Target, the bacterial glycine cleavage system H protein: MSQTRFTEDHEWIKTEGDGPATVGITPYAAEQLGDVVFVELPEVGKSFKKGDEIAVVESVKAASEIYAPVSGKVVEVNGALEDAPGKVNEDAHGAGWFFKLEVADASELDALMDEAAYQKHVD

Starting design, a 91-residue minibinder: QVSFTVGNKTVLLRALRSKKGIKSMTIFLLDENGGVLRWHRAKIDNPEDKTAEDVYDEVLEKAKKEPIYKEIAANPEMLENMLKKLRKLAQ

The two are predicted to dock like this:
């Protein structure tokens, strides 16, 4: 079963069954940033607690910290963003993904916003 | 963030701040239409241990190795203004 949840800081996290969860930023966040020039991704193998600073996104318009939406261990990063950070703007939920987490505490996902709540948050 | 224009080019400086201090400084060199000619991001190692002078020195040390610095330094007015504003942002 696929499920996408959202943070107040415009991160999305998508789970598909028992596999690792995928994390990125929303199209809204990408639009607010403008053309992304740089993404600093976390180290594969490192563990983070929910709310820890885990990545950085920078554009001419702004720079933002990305926070871990749930506690977990980084198992993969999107290396394509090193050469093509604009994929964040072009396909924020797809090719613009940032990293994958092995989720440590699945209950933390339940505290996050669903799409309807997130849409109300950004309105 | 701060910016200034010399001739038809604009220098934009930005500090990314956290509760542990300044995490990075970014320098953009923009053309007259706002397009990015060059940029450089200087990550600050162990920001919680750094004074304003430490941050300034680290940013300058890292930037001096980059093409953006050579281009800015070719224009003394641009370099002087950048160094002044960079020092202010580091505080």
């Amino acid at each position: 079963m696929s499920q996408t949840r959202f943070t107040e800081d415009h991160e999305w996290i998508k789970t598909e069954g028992d596999g690792p969860a995928t994390v990125g930023i929303t199209p809204y966040a990408a639009e607010q940033l403008g053309d992304v020039v740089f993404v600093e991704l976390p180290e594969v193998g490192k563990s983070f607690k929910k709310g820890d600073e885990i990545a950085v996104v920078e554009s001419v318009k702004a720079a933002s910290e990305i926070y871990a939406p749930v506690s977990g261990k980084v198992v993969e990063v999107n290396g394509a963003l090193e050469d093509a950070p604009g994929k964040v703007n072009e396909d924020a939920h797809g090719a613009g993904w940032f990293f994958k987490l092995e989720v440590a505490d699945a209950s933390e996902l339940d505290a996050l916003m669903d799409e309807a709540a997130y849409q109300k948050h950004v309105d | 963030q701060v910016s200034f224009t010399v001739g038809n080019k604009t220098v934009l400086l930005r500090a990314l701040r956290s509760k542990k201090g300044i995490k990075s400084m970014t320098i953009f060199l923009l053309d007259e239409n706002g397009g990015v000619l060059r940029w450089h991001r200087a990550k600050i190692d162990n920001p919680e241990d750094k004074t304003a002078e430490d941050v300034y020195d680290e940013v300058l040390e890292k930037a001096k190795k980059e093409p953006i610095y050579k281009e800015i330094a070719a224009n003394p007015e641009m370099l002087e203004n950048m160094l002044k504003k960079l020092r202010k942002l580091a505080q």

The site lies mostly on the target's strands, with a few loop residues taking part. It mixes acidic side chains (Glu40, Glu53, Glu58, Glu65) with nonpolar ones (Val37, Phe38, Val56, Val60) and includes the stretch from Ser59 to Ser64. The binder faces it with its second, third and fourth strands. Every structure and outcome here is predicted by computation, and none has been measured. Each variant is compared with the parent sequence, meaning the best design up to that point.

## Variant 1: F28T

F28T is inferior by the score. On the binder's third strand, Phe28 rests against the target's Val37, Ser59 and Val60. With threonine there, the binder can no longer be placed reliably, probably because a small, polar side chain cannot cover the two valines as the ring does.

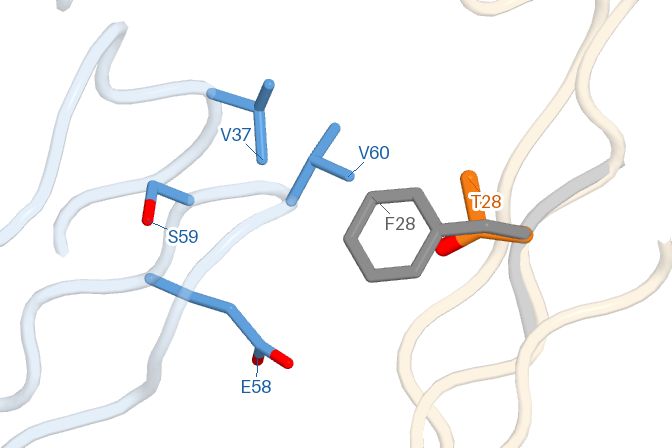
F28T laid onto the parent's pose near the target's Val37, Glu58, Ser59 and Val60, with the old side chain gray, the new one orange and target residues blue. Here and below, any dashes link polar atoms that lie close in one sampled model; the text counts only contacts that most of the models share.

## Variant 2: R87K

The score is essentially unchanged by R87K. Position 87 is on the binder's third helix, where neither arginine nor lysine keeps up a contact with the target, and the swap preserves the positive charge. The parent sequence keeps Arg87.

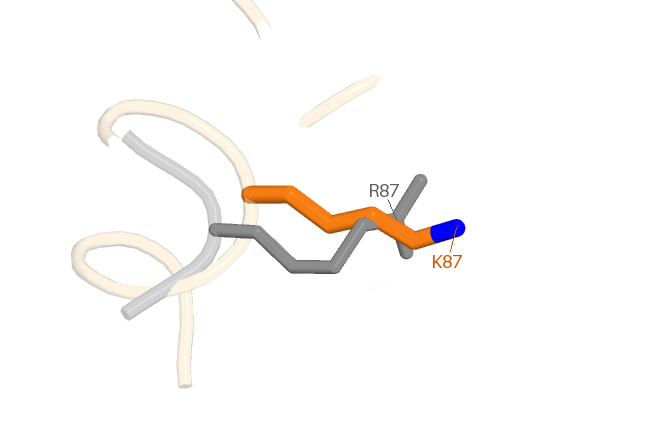
R87K, with no target residue close enough to be drawn.

## Variant 3: K23R

By the score, K23R is inferior to the parent sequence. Lys23, on the binder's third strand, forms salt bridges with the target's Glu53 and Glu65 and lies against the latter. Arginine keeps the charge, yet the pose becomes uncertain. Its broader, flat tip may fit less well between these glutamates.

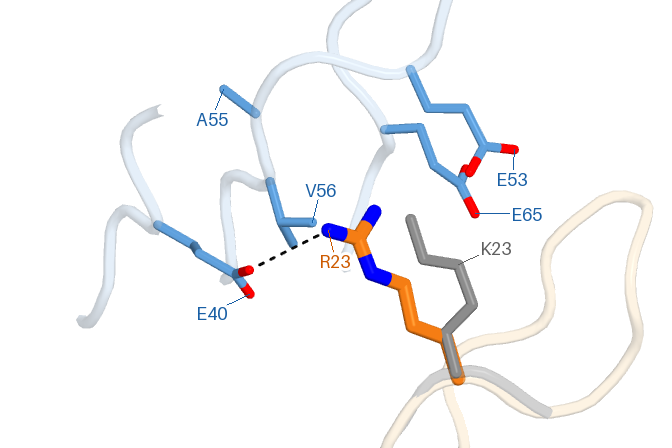
K23R near the target's Glu40, Glu53, Ala55, Val56 and Glu65.

## Variant 4: R38E

R38E is superior by the score and becomes the parent sequence. Position 38 is on the binder's fourth strand and has no lasting target contact before or after the swap, so the contacts do not explain the gain. One possibility is that glutamate suits the binder's own sheet, which carries many positive charges.

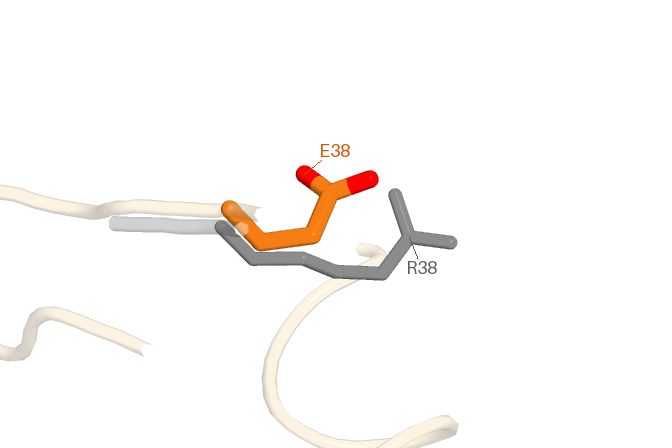
R38E, with no target residue close enough to be drawn.

## Variant 5: K23R/T26F/L30A

The score rates K23R/T26F/L30A far inferior. All three swaps fall on the binder's third strand. In the parent sequence, Lys23 pairs with the target's Glu53, Thr26 hydrogen-bonds to Glu58, and Leu30 leans on Val60. The variant has no dependable pose. Phenylalanine cannot supply threonine's hydrogen bond and alanine has less reach than leucine, but their effects cannot be separated from that of K23R, already unfavorable alone.

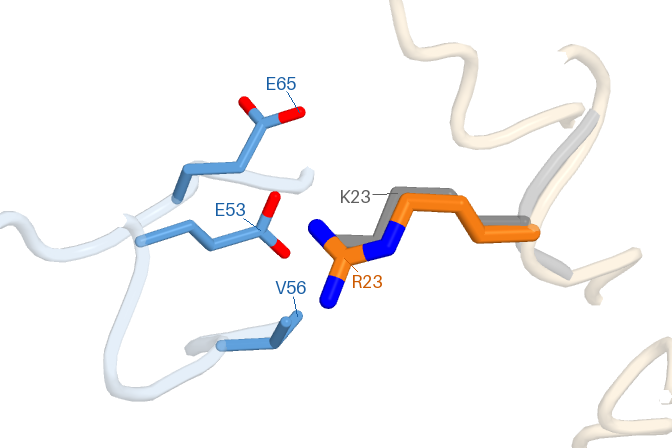
K23R laid onto the parent's pose, near the target's Glu53, Val56 and Glu65.

## Variant 6: W39F

W39F comes out inferior by the score. Trp39, on the binder's fourth strand, sits against the target's Val37 and Phe38. Phenylalanine touches the same residues, and the binder's Phe28 even gains a contact with the target's Glu58. The smaller ring probably covers less of the nonpolar patch, a reminder that keeping the same partners need not mean keeping the same fit.

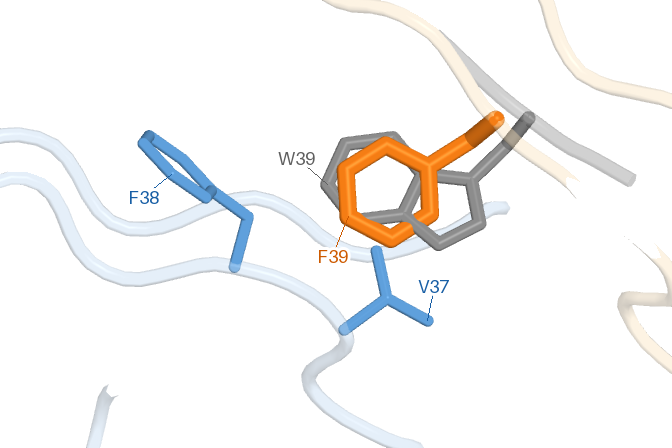
W39F beside the target's Val37 and Phe38.

## Variant 7: F28N

With F28N, the design is far inferior by the score. The binder's ring against the target's Val37, Ser59 and Val60 gives way to a short amide, and the predicted placement becomes unreliable. Together with the threonine result, this suggests that the position needs a large nonpolar surface.

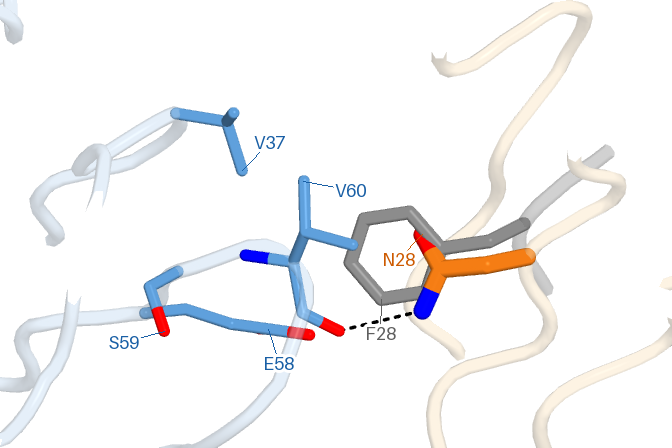
F28N near the target's Val37, Glu58, Ser59 and Val60.

## Variant 8: R17A/L30F/K43R

The combination R17A/L30F/K43R is inferior by the score. In the parent sequence, Arg17 on the second strand only grazes the target's Glu65, Leu30 meets Val60, and Lys43 on the fourth strand forms a salt bridge with Glu40. The variant yields no trustworthy pose. It removes a charge and enlarges two interface side chains at once, so no single swap can be blamed.

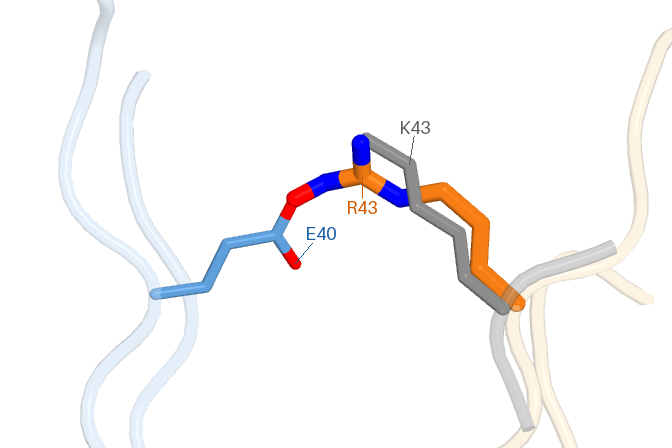
K43R beside the target's Glu40.

## Variant 9: K43D

K43D proves inferior by the score. The binder's Lys43 offers a positive charge to the target's Glu40, whereas aspartate brings a negative one. The pose is now in doubt, as might be expected when an attraction is replaced by a likely repulsion.

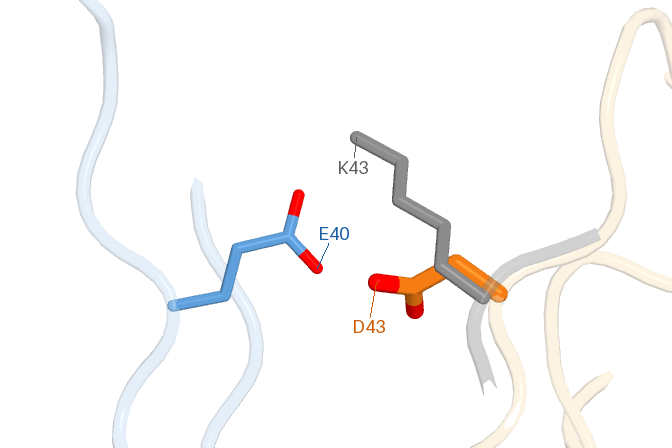
K43D beside the target's Glu40.

## Variant 10: K43M

The score also finds K43M inferior. Methionine is long and flexible like lysine, but it has no charge to pair with the target's Glu40, and the binder's placement is again uncertain. Since a neutral residue also does poorly, the salt bridge itself appears to matter.

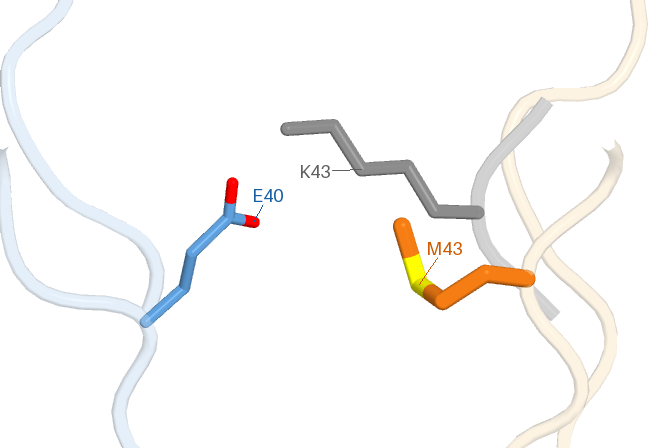
K43M beside the target's Glu40.

## Variant 11: L16Q/K23R/L30F

L16Q/K23R/L30F is far inferior by the score. In the parent sequence, Leu16 on the second strand nestles against the target's Val56, while Lys23 pairs with Glu53 and Leu30 touches Val60. No reliable pose emerges for the variant. A polar glutamine next to a valine may add to the known cost of K23R, though the larger residue at position 30 could contribute too.

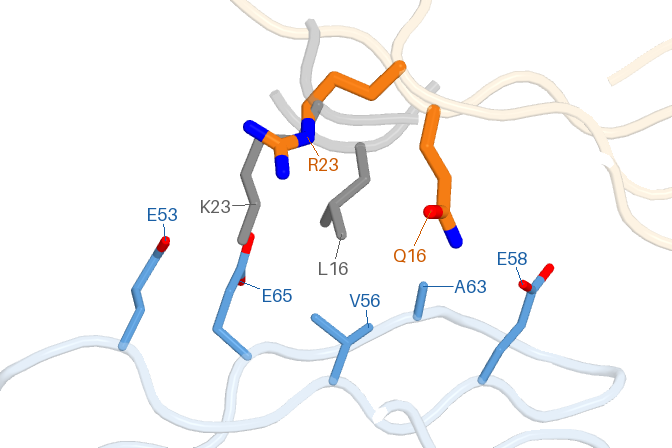
K23R and L16Q near the target's Glu53, Val56, Glu58, Ala63 and Glu65.

## Variant 12: R17S

R17S is level with the parent sequence by the score. The binder's Arg17 only brushes the target's Glu65, and serine does the same. Losing both length and charge has little effect, which suggests that this position contributes little to the interface. The swap is not carried forward.

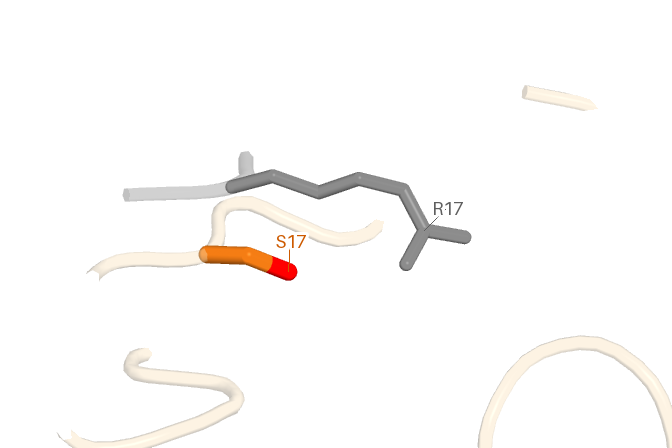
R17S, with no target residue close enough to be drawn.

## Variant 13: R14A/L16F/R41L

By the score, R14A/L16F/R41L is far inferior. Arg14, on the binder's second strand, forms a salt bridge with the target's Glu58, hydrogen-bonds to the backbone of Ser59, Val60 and Lys61, and rests on Ala62. Arg41, on the fourth strand, bridges Glu40 and Glu58 while lying against Phe38. Alanine and leucine cannot make these polar links, and phenylalanine adds bulk where Leu16 meets the target's Val56. The lost polar network plausibly explains why the pose becomes unreliable, although each swap's share is unknown.

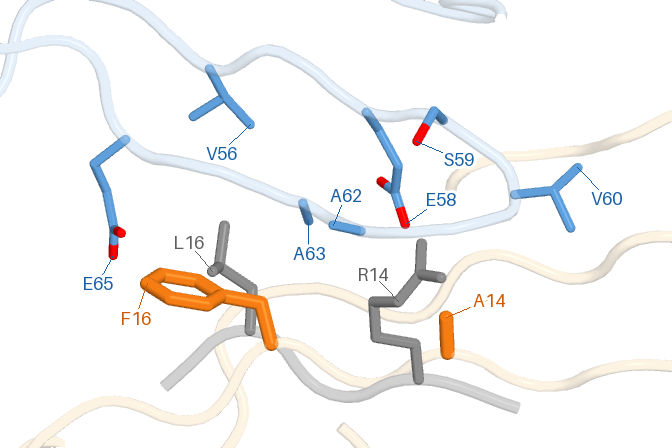
R14A and L16F laid onto the parent's pose, near the target's Val56, Glu58, Ser59, Val60, Ala62, Ala63 and Glu65.

## Variant 14: L16M/L30N/V36S

The variant L16M/L30N/V36S is inferior by the score. The binder's Met16 keeps leucine's contact with the target's Val56 and reaches Ala63 and Glu65 as well. However, Asn30 loses the contact with Val60, and Ser36, in a binder loop, loses valine's faint touch on that same residue. Uncovering Val60 may outweigh anything methionine adds, but none of these swaps is tested alone.

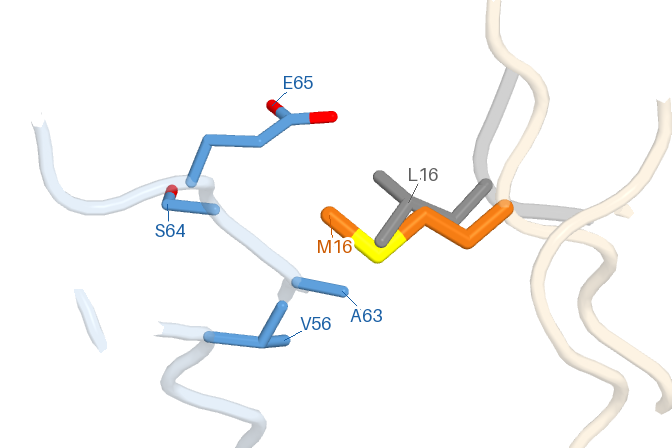
L16M near the target's Val56, Ala63, Ser64 and Glu65.

## Variant 15: L16I/K23F/F28Y

The score marks L16I/K23F/F28Y as far inferior. Phenylalanine at binder position 23 cannot form lysine's salt bridge with the target's Glu53. Tyrosine adds a hydroxyl to the ring that meets Val37, Ser59 and Val60, and isoleucine changes the branching beside Val56. Any of these could contribute to the uncertain pose that results.

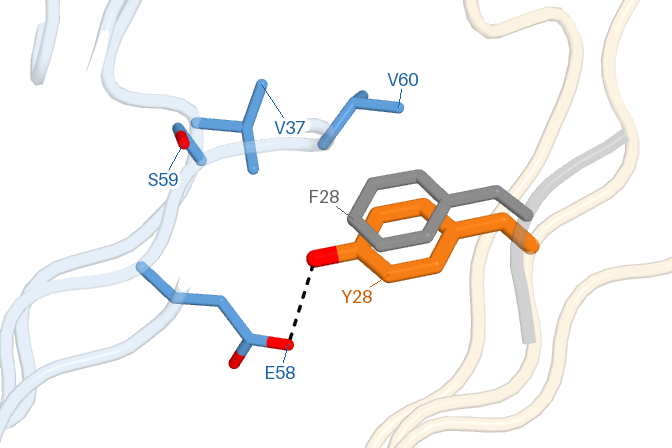
F28Y near the target's Val37, Glu58, Ser59 and Val60.

## Variant 16: W39L/P67K/P76E

W39L/P67K/P76E is inferior by the score. The binder's Trp39 covers the target's Val37 and Phe38, while Pro67 and Pro76, in its second and third helices, have no regular target contact. The variant cannot be placed with confidence. A loss of coverage with leucine would agree with the W39F result, though replacing the prolines could also affect the fold.

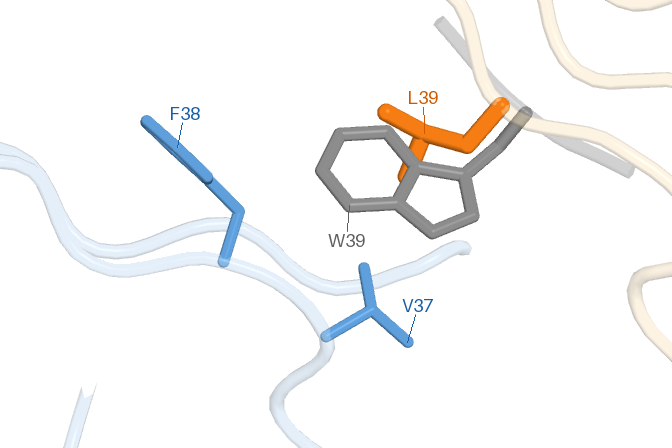
W39L beside the target's Val37 and Phe38.

## Variant 17: L12M/R17N/K43E

Against the parent sequence, L12M/R17N/K43E is inferior by the score. On the binder's second strand, Met12 turns a glancing contact with the target's Val60 into a fuller one, and Asn17 skims Glu65 as arginine does. Glu43, though, puts a negative charge close to the target's Glu40, and the binder's Lys23 leaves Glu53 to pair with Glu40 instead. The charge reversal is the likeliest cause, given how the other swaps at position 43 fare.

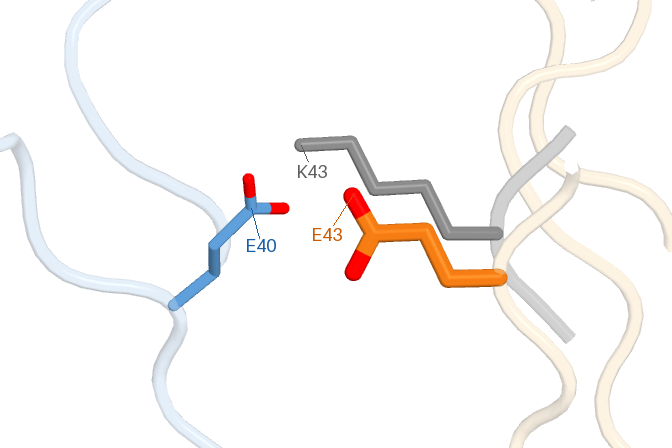
K43E beside the target's Glu40.

## Variant 18: L13I/R14Q/R87K

L13I/R14Q/R87K is far superior by the score and becomes the parent sequence. Binder positions 13 and 87 have no sustained target contact with either residue. Gln14 replaces arginine's salt bridge to the target's Glu58 with a hydrogen bond. Its backbone partners are Ser59 and Ala62 rather than Ser59, Val60 and Lys61, and it lies against Ala63 as well as Ala62. Elsewhere on the binder, Gln1 gains a hydrogen bond to the backbone of Val60, and Leu16 gains contacts with Ala63 and Ser64.

The shorter amide, which can both donate and accept hydrogen bonds, may let the second strand settle closer to the target. R87K made little difference alone, but R14Q is never separated from L13I, so the gain belongs to the combination.

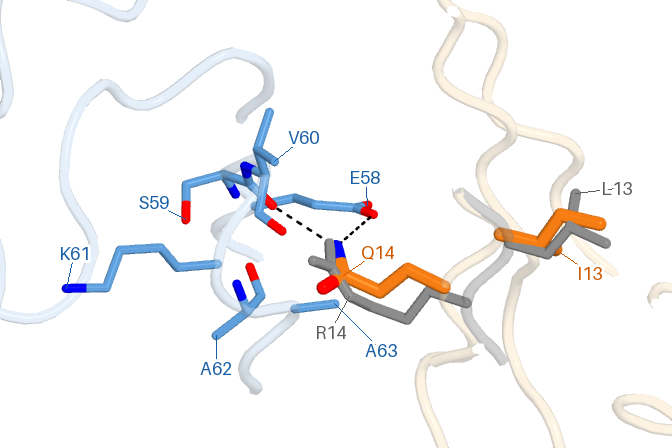
R14Q and L13I near the target's Glu58, Ser59, Val60, Lys61, Ala62 and Ala63.

## The resulting design

The best design overall carries L13I/R14Q/R38E/R87K. It is far superior to the start by the score, and its interface is predicted with confidence.

Final sequence: QVSFTVGNKTVLIQALRSKKGIKSMTIFLLDENGGVLEWHRAKIDNPEDKTAEDVYDEVLEKAKKEPIYKEIAANPEMLENMLKKLKKLAQ

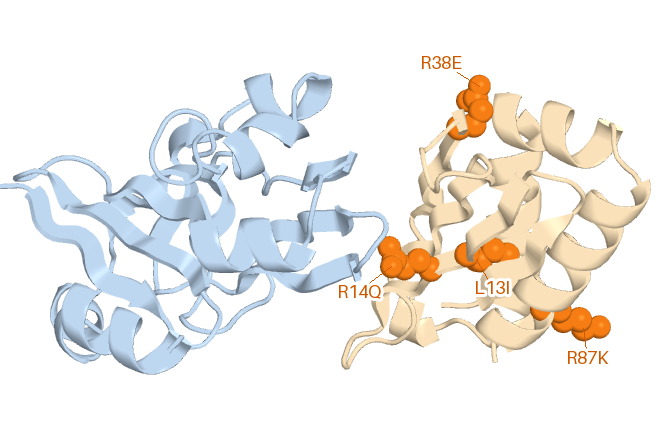
The whole final complex, with the target pale blue, the binder pale orange and the side chains that differ from the start as orange spheres.

The predictions favor a binder that covers the target's nonpolar patches and places suitable polar partners by its glutamates. Large aromatic side chains suit the patches: Phe28 against the target's Val37 and Val60, and Trp39 against Val37 and Phe38. Leu16 adds nonpolar contact with Val56 and Ala63. For the glutamates, the favored arrangement is Lys23 by Glu53 and Glu65, Lys43 by Glu40, and Arg41 between Glu40 and Glu58. Thr26 and Gln14 hydrogen-bond to Glu58, and Gln14 also engages the target's backbone. The evidence for binder positions 14, 16, 26 and 41 comes only from contacts and combined swaps.

The predictions weigh against small polar residues at binder position 28, a smaller side chain at 39, arginine at 23, and a neutral or acidic residue at 43. Positions 17 and 87 appear tolerant, while Glu38 is favored despite making no steady contact with the target.